A glutamate lay midway along the binding site, on a strand whose backbone was open to hydrogen bonding with a partner. It belonged to the target, a SWIM-type domain-containing protein from Thermaceae, and the binder was a nanobody (VHH).

The target sequence, possibly one domain of the protein, was: MSKLQRIEGFLSRLERAEAILLEGRVHRVEGLPQVYVVRGSEHYLADLERESCTCPDHAKGNTCKHLLAAVLLERAEKRKDREAVETRA

The starting nanobody was: DVQLVESGGGLVQPGGSLRLSCVASGFTSSNNGAGWVRQAPGKGLEWVSYIESNGNLHYADSVEGRFAISRDNAKNTLYLQMNRLKPEDTAVYYCAKEYGVEEYGRPVVLFIAGQGTQVTVSS

Backbone model:
């Protein structure tokens, strides 16, 4: 598999991860730090500390769309937290 | 103040049964999606079962046909009936439920989990 094919595969998973985020299907779990629920036809658990997900694609060794969606949500929450602090009088 | 309290765990012989309960308090809706997550010794977390807000049920392949999830909205209680228990079912079982909070003036949807209840299946 060429380098460009690997890049295209990652970008495809990233696009799907963005859809998961925009559809509101990835959620933080209070009480289980760095763990996220990803909803779909089945529910998956993405763990940013272990860098793992319970989905079949992760079992193949890929960075799955569910793990990427959890990363995207975490980044978005950190940006919102920074913006909220910066806008306070 | 939202809270989930699990109970019903314990030591049981293979082939036995247990019923787990999860009492929810402080939630504004009884129909939020909710379910059970477990962690076996030295392993990661996995969904055991889940009931969606619309009532659809889901089970992990390893427990389907043996476990049954249900809830009683009048009592704010989620149940997991576990039958034909195997040593592989040994784990801490957490109840997890979807809920909304406000963070920095914005609504956020997340899940909350309780402290867990230990289930040990051993001869």
């Amino acid at each position: 598999m060429s380098k460009l094919q690997r890049i295209e595969g990652f970008l495809s998973r990233l696009e799907r991860a963005e859809a998961i985020l925009l559809e509101g299907r990835v959620h933080r779990v209070e009480g289980l730090p760095q763990v996220y629920v990803v909803r779909g036809s089945e529910h998956y658990l993405a763990d940013l500390e272990r860098e793992s997900c319970t989905c079949p694609d992760h079992a193949k060794g890929n960075t799955c769309k569910h793990l990427l969606a959890a990363v995207l949500l975490e980044r978005a929450e950190k940006r919102k937290d920074r913006e909220a602090v910066e806008t306070r009088a | 103040d939202v809270q989930l309290v699990e109970s019903g765990g314990g030591l049981v012989q293979p082939g036995g049964s247990l019923r787990l309960s999860c009492v929810a308090s402080g939630f504004t809706s009884s129909n939020n999606g909710a379910g059970w997550v477990r962690q076996a010794p030295g392993k990661g977390l996995e969904w055991v079962s889940y009931i969606e807000s619309n009532g659809n049920l889901h089970y992990a392949d390893s427990v389907e046909g043996r476990f049954a999830i249900s809830r009683d909205n009048a009592k704010n209680t989620l149940y997991l009936q576990m039958n034909r228990l195997k040593p592989e079912d040994t784990a801490v079982y957490y109840c997890a439920k979807e809920y909304g909070v406000e963070e920095y003036g914005r609504p956020v949807v997340l899940f909350i989990a309780g402290q867990g209840t230990q289930v040990t299946v051993s001869s």

Residues are numbered sequentially along each chain, without an antibody numbering scheme. Every structure, gain, loss and tie described here was computed rather than measured.

That glutamate, target Glu30, initially made backbone hydrogen bonds with binder Phe111 and Ala113. Binder Glu103 paired with target Arg28, binder Tyr104 rested on a target helix, and the nanobody framework covered neighboring strands. Each variant was built on the best design so far, called the baseline.

The first variant changed binder Phe111 to Leu and Ile112 to Asn. The phenylalanine had lain against target His27, Val29 and Val37, and the isoleucine against Glu30. With both mutations applied, binding was predicted to be reduced. The variant could not be placed reliably on the target. Loss of nonpolar surface was a plausible cause, although neither mutation could be blamed individually.

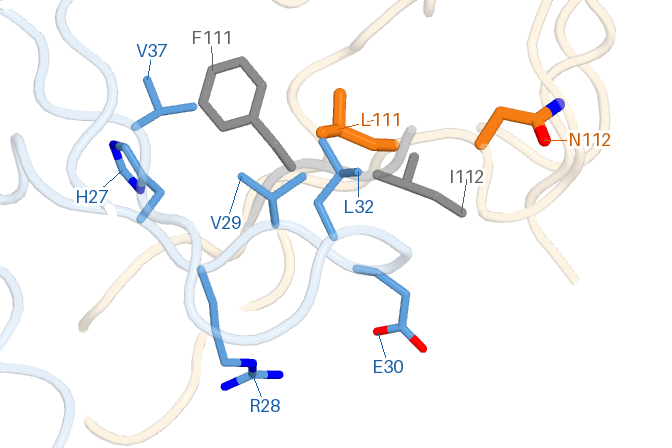
Phe111 to Leu and Ile112 to Asn are overlaid on the earlier design's pose, with old side chains gray, new ones orange, and target residues including His27, Val29, Glu30 and Val37 blue. Each close-up shows one of several predicted models, with close polar atoms joined by dashes; the text counts only contacts that most of the models share.

Binder Ile112, which touched target Glu30, was next changed to Met. Modeling suggested that the binder gained affinity, and this variant became the baseline. Methionine touched the same glutamate, so the contacts did not explain the gain, though a longer, unbranched side chain may have settled against it more easily.

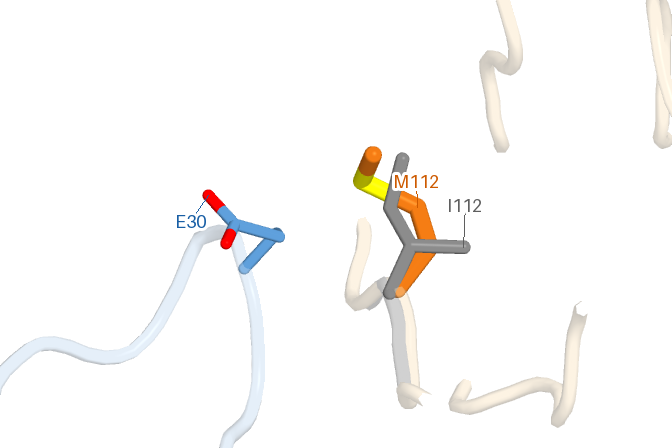
Ile112 to Met is shown beside target Glu30.

Binder Tyr99, which only grazed target Glu30, was mutated to Trp. What this produced was much weaker predicted binding, and no dependable arrangement of the complex emerged. So marginal a contact could hardly account for the loss. The tyrosine may have supported the shape of the binder's long third loop in a space unsuited to an indole.

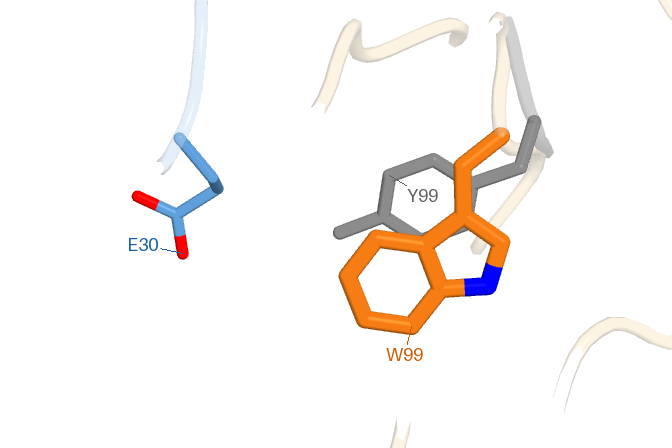
Tyr99 to Trp is shown near target Glu30.

Binder Leu110, lying against target Arg28, was changed to Glu. When introduced, this mutation severely impaired modeled binding. A salt bridge to the arginine might have seemed possible, but the binder no longer had a well-defined position. The likely difficulty was that a nonpolar contact had been traded for a negative charge near target Glu30.

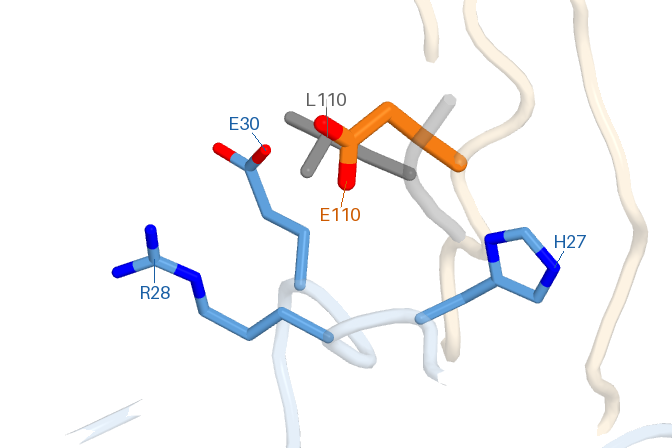
Leu110 to Glu is shown with target His27, Arg28 and Glu30.

Binder Arg106, which had no lasting contact with the target, was changed to Lys. Calculations indicated that the mutation was roughly neutral toward complex formation, and it was not kept. Lysine found no stable partner either, consistent with an exchange of similar charges outside the interface.

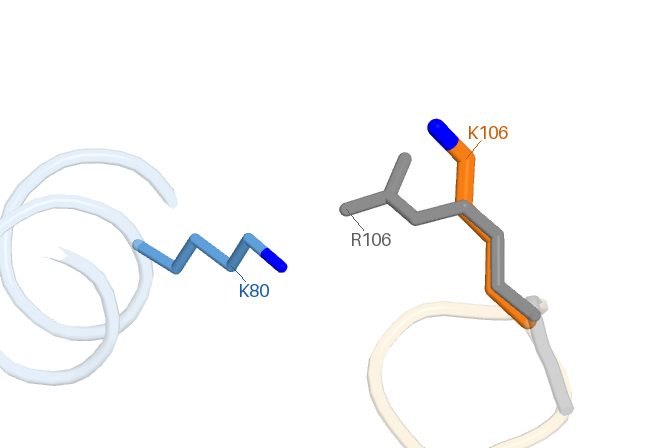
Arg106 to Lys is shown with target Lys80.

Binder Phe111 was then changed to Ile. Its ring had contacted target His27, Val29 and Val37 while its backbone bonded to Arg28 and Glu30. Benchmarked against the baseline, the variant ranked far lower for predicted binding, and its placement was uncertain. Hydrophobicity alone was apparently insufficient, since a smaller, branched side chain probably could not cover the patch as a flat ring did.

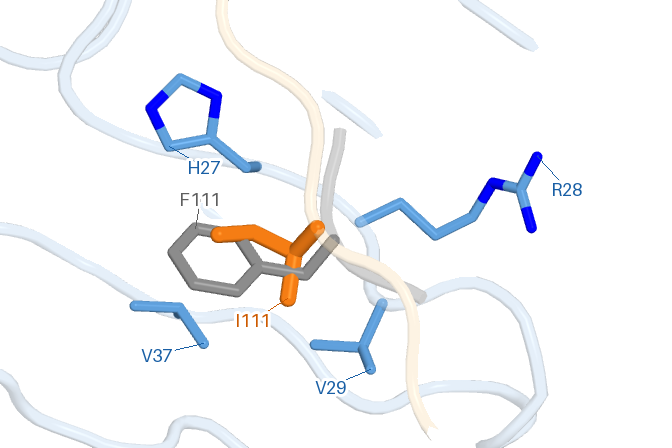
Phe111 to Ile is shown with target His27, Arg28, Val29 and Val37.

Binder Glu103, which formed a salt bridge with target Arg28 while lying near the like charge of Glu77, was shortened to Asp. With this mutation applied, binding was expected to be reduced. Aspartate paired with target Lys80 instead. Binder Leu110 also lost its contact with target Arg28, and binder Tyr104 lost a hydrogen bond that it made to target Asp81 in the baseline. Switching partners seemed to have pulled the loop out of position.

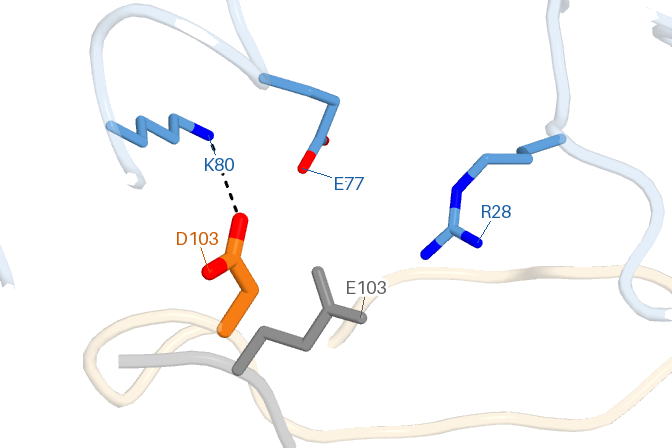
Glu103 to Asp is shown with target Arg28, Glu77 and Lys80.

Binder Val109, which leaned on target His27 and hydrogen bonded to it through the backbone, was changed to Ser. Modeling suggested that the binder retained about the same affinity, and the baseline stood. Serine gave up the packing but preserved the hydrogen bond, implying that the main chain mattered more here than the side chain.

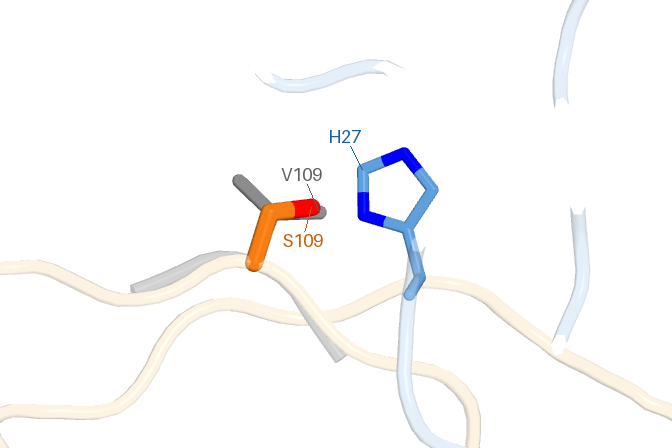
Val109 to Ser is shown beside target His27.

Binder Met112, resting against target Glu30, was mutated to His. The computed result was essentially unaltered binding, so methionine stayed. Histidine lay against the same glutamate, which suggested that the position did not require a strictly nonpolar side chain.

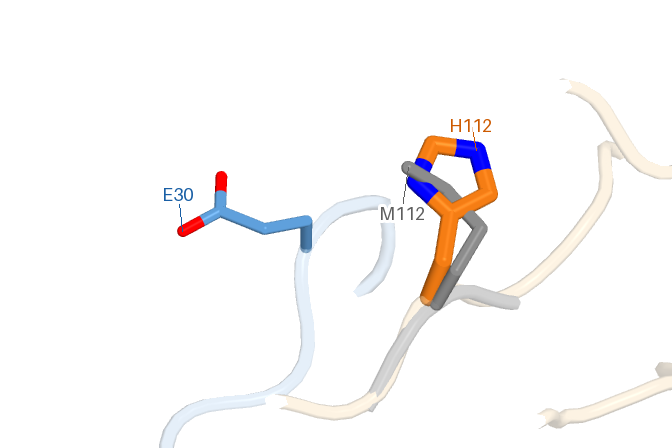
Met112 to His is shown beside target Glu30.

Binder Tyr104 was changed to Gly. The tyrosine had covered Lys80, Asp81 and Ala84 on the target helix and hydrogen bonded to Asp81. When introduced, the mutation impaired predicted binding. Glycine made no persistent contact with the target, so the loss probably reflected the missing grip on the helix, perhaps together with a more flexible loop.

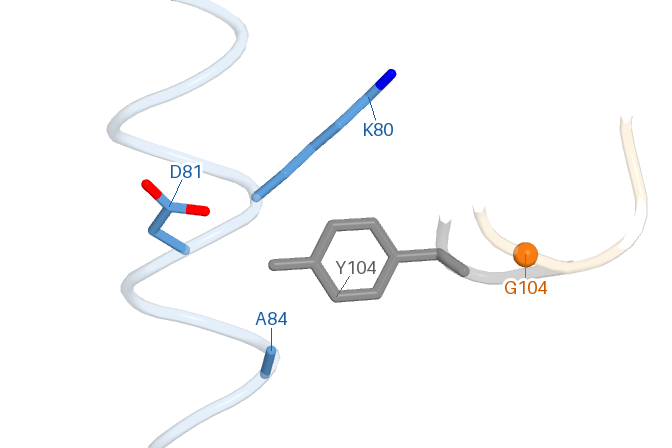
Tyr104 to Gly is shown with target Lys80, Asp81 and Ala84.

Another variant combined binder Glu103 to Tyr with Phe111 to Tyr. The glutamate had paired with target Arg28, and the phenylalanine had covered His27, Val29 and Val37. Calculations indicated that the pair strongly disfavored complex formation, leaving no trustworthy bound structure. Removing the charge for the salt bridge or bringing a hydroxyl near the valines could each have been costly, but the effects could not be separated.

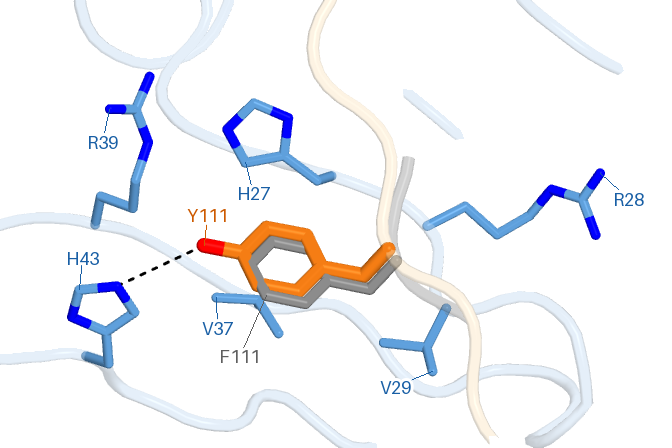
Phe111 to Tyr is shown among target residues including His27, Val29, Val37 and His43.

Binder Val109, with its packing and backbone hydrogen bond to target His27, was changed to His. Against the baseline, the variant ranked about equally for modeled binding and was not adopted. Histidine kept both interactions, while binder Glu103 came near the like charge of target Glu30. As with serine, the preserved backbone bond appeared to be what counted.

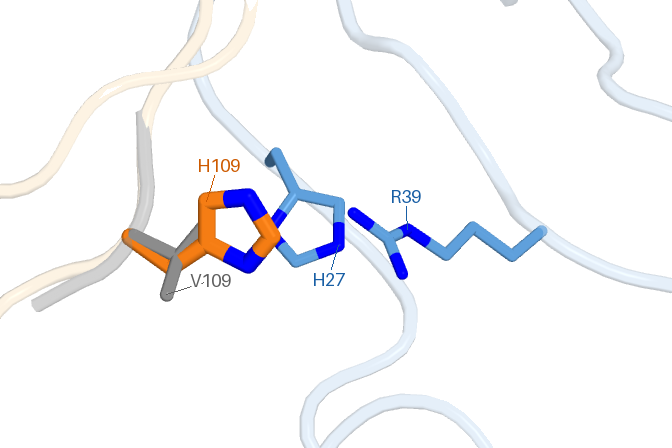
Val109 to His is shown with target His27 and Arg39.

Binder Arg106 to Ile was combined with Met112 to Gln. The arginine had no regular partner on the target, whereas the methionine touched Glu30. With both mutations applied, binding was predicted to be enhanced, and both entered the baseline. Isoleucine remained without a stable contact, but glutamine kept the packing against target Glu30 and added a hydrogen bond to its backbone. That bond offered a plausible explanation, although neither mutation was tested alone.

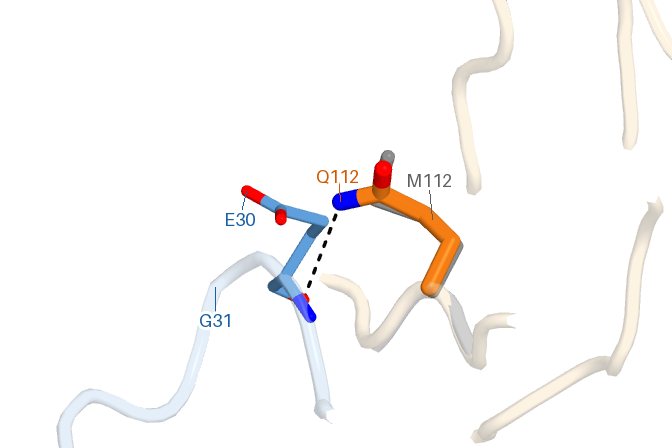
Met112 to Gln is shown with target Glu30 and Gly31.

Binder Val109 to Leu was paired with Phe111 to Gln. Both original residues had touched target His27, and the phenylalanine also reached Val29 and Val37. Modeling suggested that the binder lost a great deal of affinity, and no convincing binding geometry was found. A flexible, polar amide would be a poor match for the valines, though this variant did not isolate its effect.

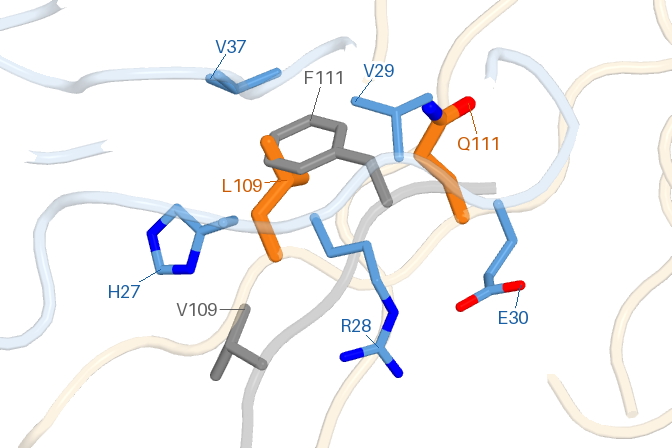
Phe111 to Gln and Val109 to Leu are overlaid on the earlier design's pose, beside target His27 through Glu30 and Val37.

Binder Val109 to Leu was also combined with Tyr104 to Trp. The valine had contacted target His27, and the tyrosine had lain along the helix, bonded to target Asp81. What these mutations produced was weaker predicted binding. Leucine preserved the valine's interactions, whereas tryptophan touched target Lys80 and Ala84 but no longer engaged Asp81. The contacts therefore pointed to the missing tyrosine hydroxyl, without proving it responsible.

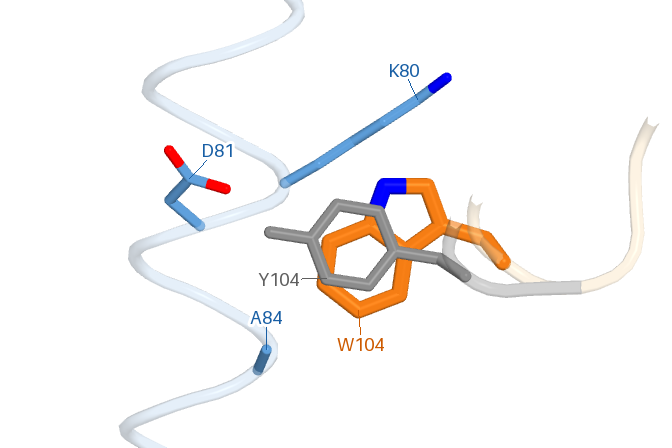
Tyr104 to Trp is shown with target Lys80, Asp81 and Ala84.

Binder Tyr99 to Thr was introduced together with Tyr104 to Asp. The former tyrosine had brushed target Glu30, and the latter had held the helix around Asp81. Together the mutations greatly impaired computed binding, and the binder's position was left unresolved. Aspartate may have been repelled by target Asp81, and threonine may have supported the loop poorly, but their shares were unknown.

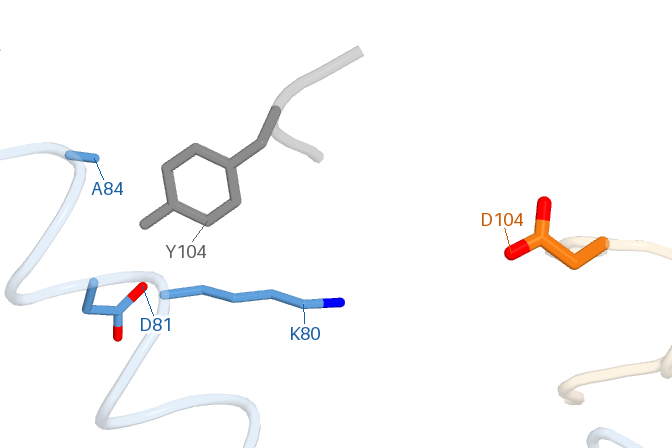
Tyr104 to Asp is overlaid on the earlier design's pose, with target Lys80, Asp81 and Ala84.

Binder Phe111, seated on target His27, Val29 and Val37, was changed to Trp. Calculations indicated that this favored complex formation, and the variant became the baseline. Tryptophan kept those contacts and the backbone bonds to target Arg28 and Glu30, and it also reached His43. Elsewhere, binder Tyr50 gained a hydrogen bond to the backbone of target His43, and binder His58 met target Glu42 through packing and a hydrogen bond. The broader ring probably filled the patch more completely and helped to seat the framework.

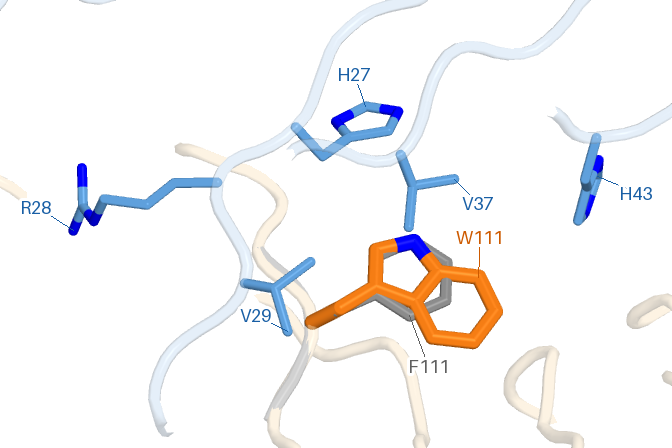
Phe111 to Trp is shown with target His27, Arg28, Val29, Val37 and His43.

This variant was the best overall and ranked far above the start for predicted binding, with a confidently modeled interface. It differed from the start by Arg106 to Ile, Phe111 to Trp and Ile112 to Gln, the last by way of methionine.

Its sequence was: DVQLVESGGGLVQPGGSLRLSCVASGFTSSNNGAGWVRQAPGKGLEWVSYIESNGNLHYADSVEGRFAISRDNAKNTLYLQMNRLKPEDTAVYYCAKEYGVEEYGIPVVLWQAGQGTQVTVSS

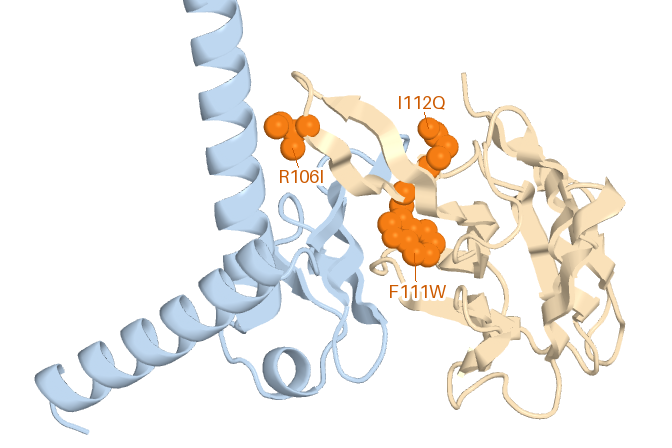
The final complex is shown with the target pale blue, the binder pale orange, and side chains that differ from the start as orange spheres.

The predictions favored a binder that ran along the target strand from His27 to Glu30, held by backbone hydrogen bonds from binder positions 109, 111 and 113. Position 111 did best with a broad, largely nonpolar aromatic ring, tryptophan ahead of phenylalanine. Position 112 preferred methionine or histidine to isoleucine, and the best design carried a glutamine that bonded to the backbone of target Glu30. Binder Leu110 and Glu103 engaged target Arg28 through nonpolar surface and a sufficiently long acidic side chain, while binder Tyr104 offered the helix a ring and a hydroxyl. Binder Val37, Leu45, Trp47, Tyr50, His58 and Tyr94 completed the interface but were never varied.

The predictions disfavored every variant with an aliphatic or more polar replacement at binder position 111, although only isoleucine was tested alone. They also argued against an acid at 110, a shorter acid at 103, and replacing the tyrosine at 104 or 99, despite the slight contact made by the latter. The most room for variation appeared at binder position 106, which had no lasting target contact, and at 109, provided that its backbone still reached target His27.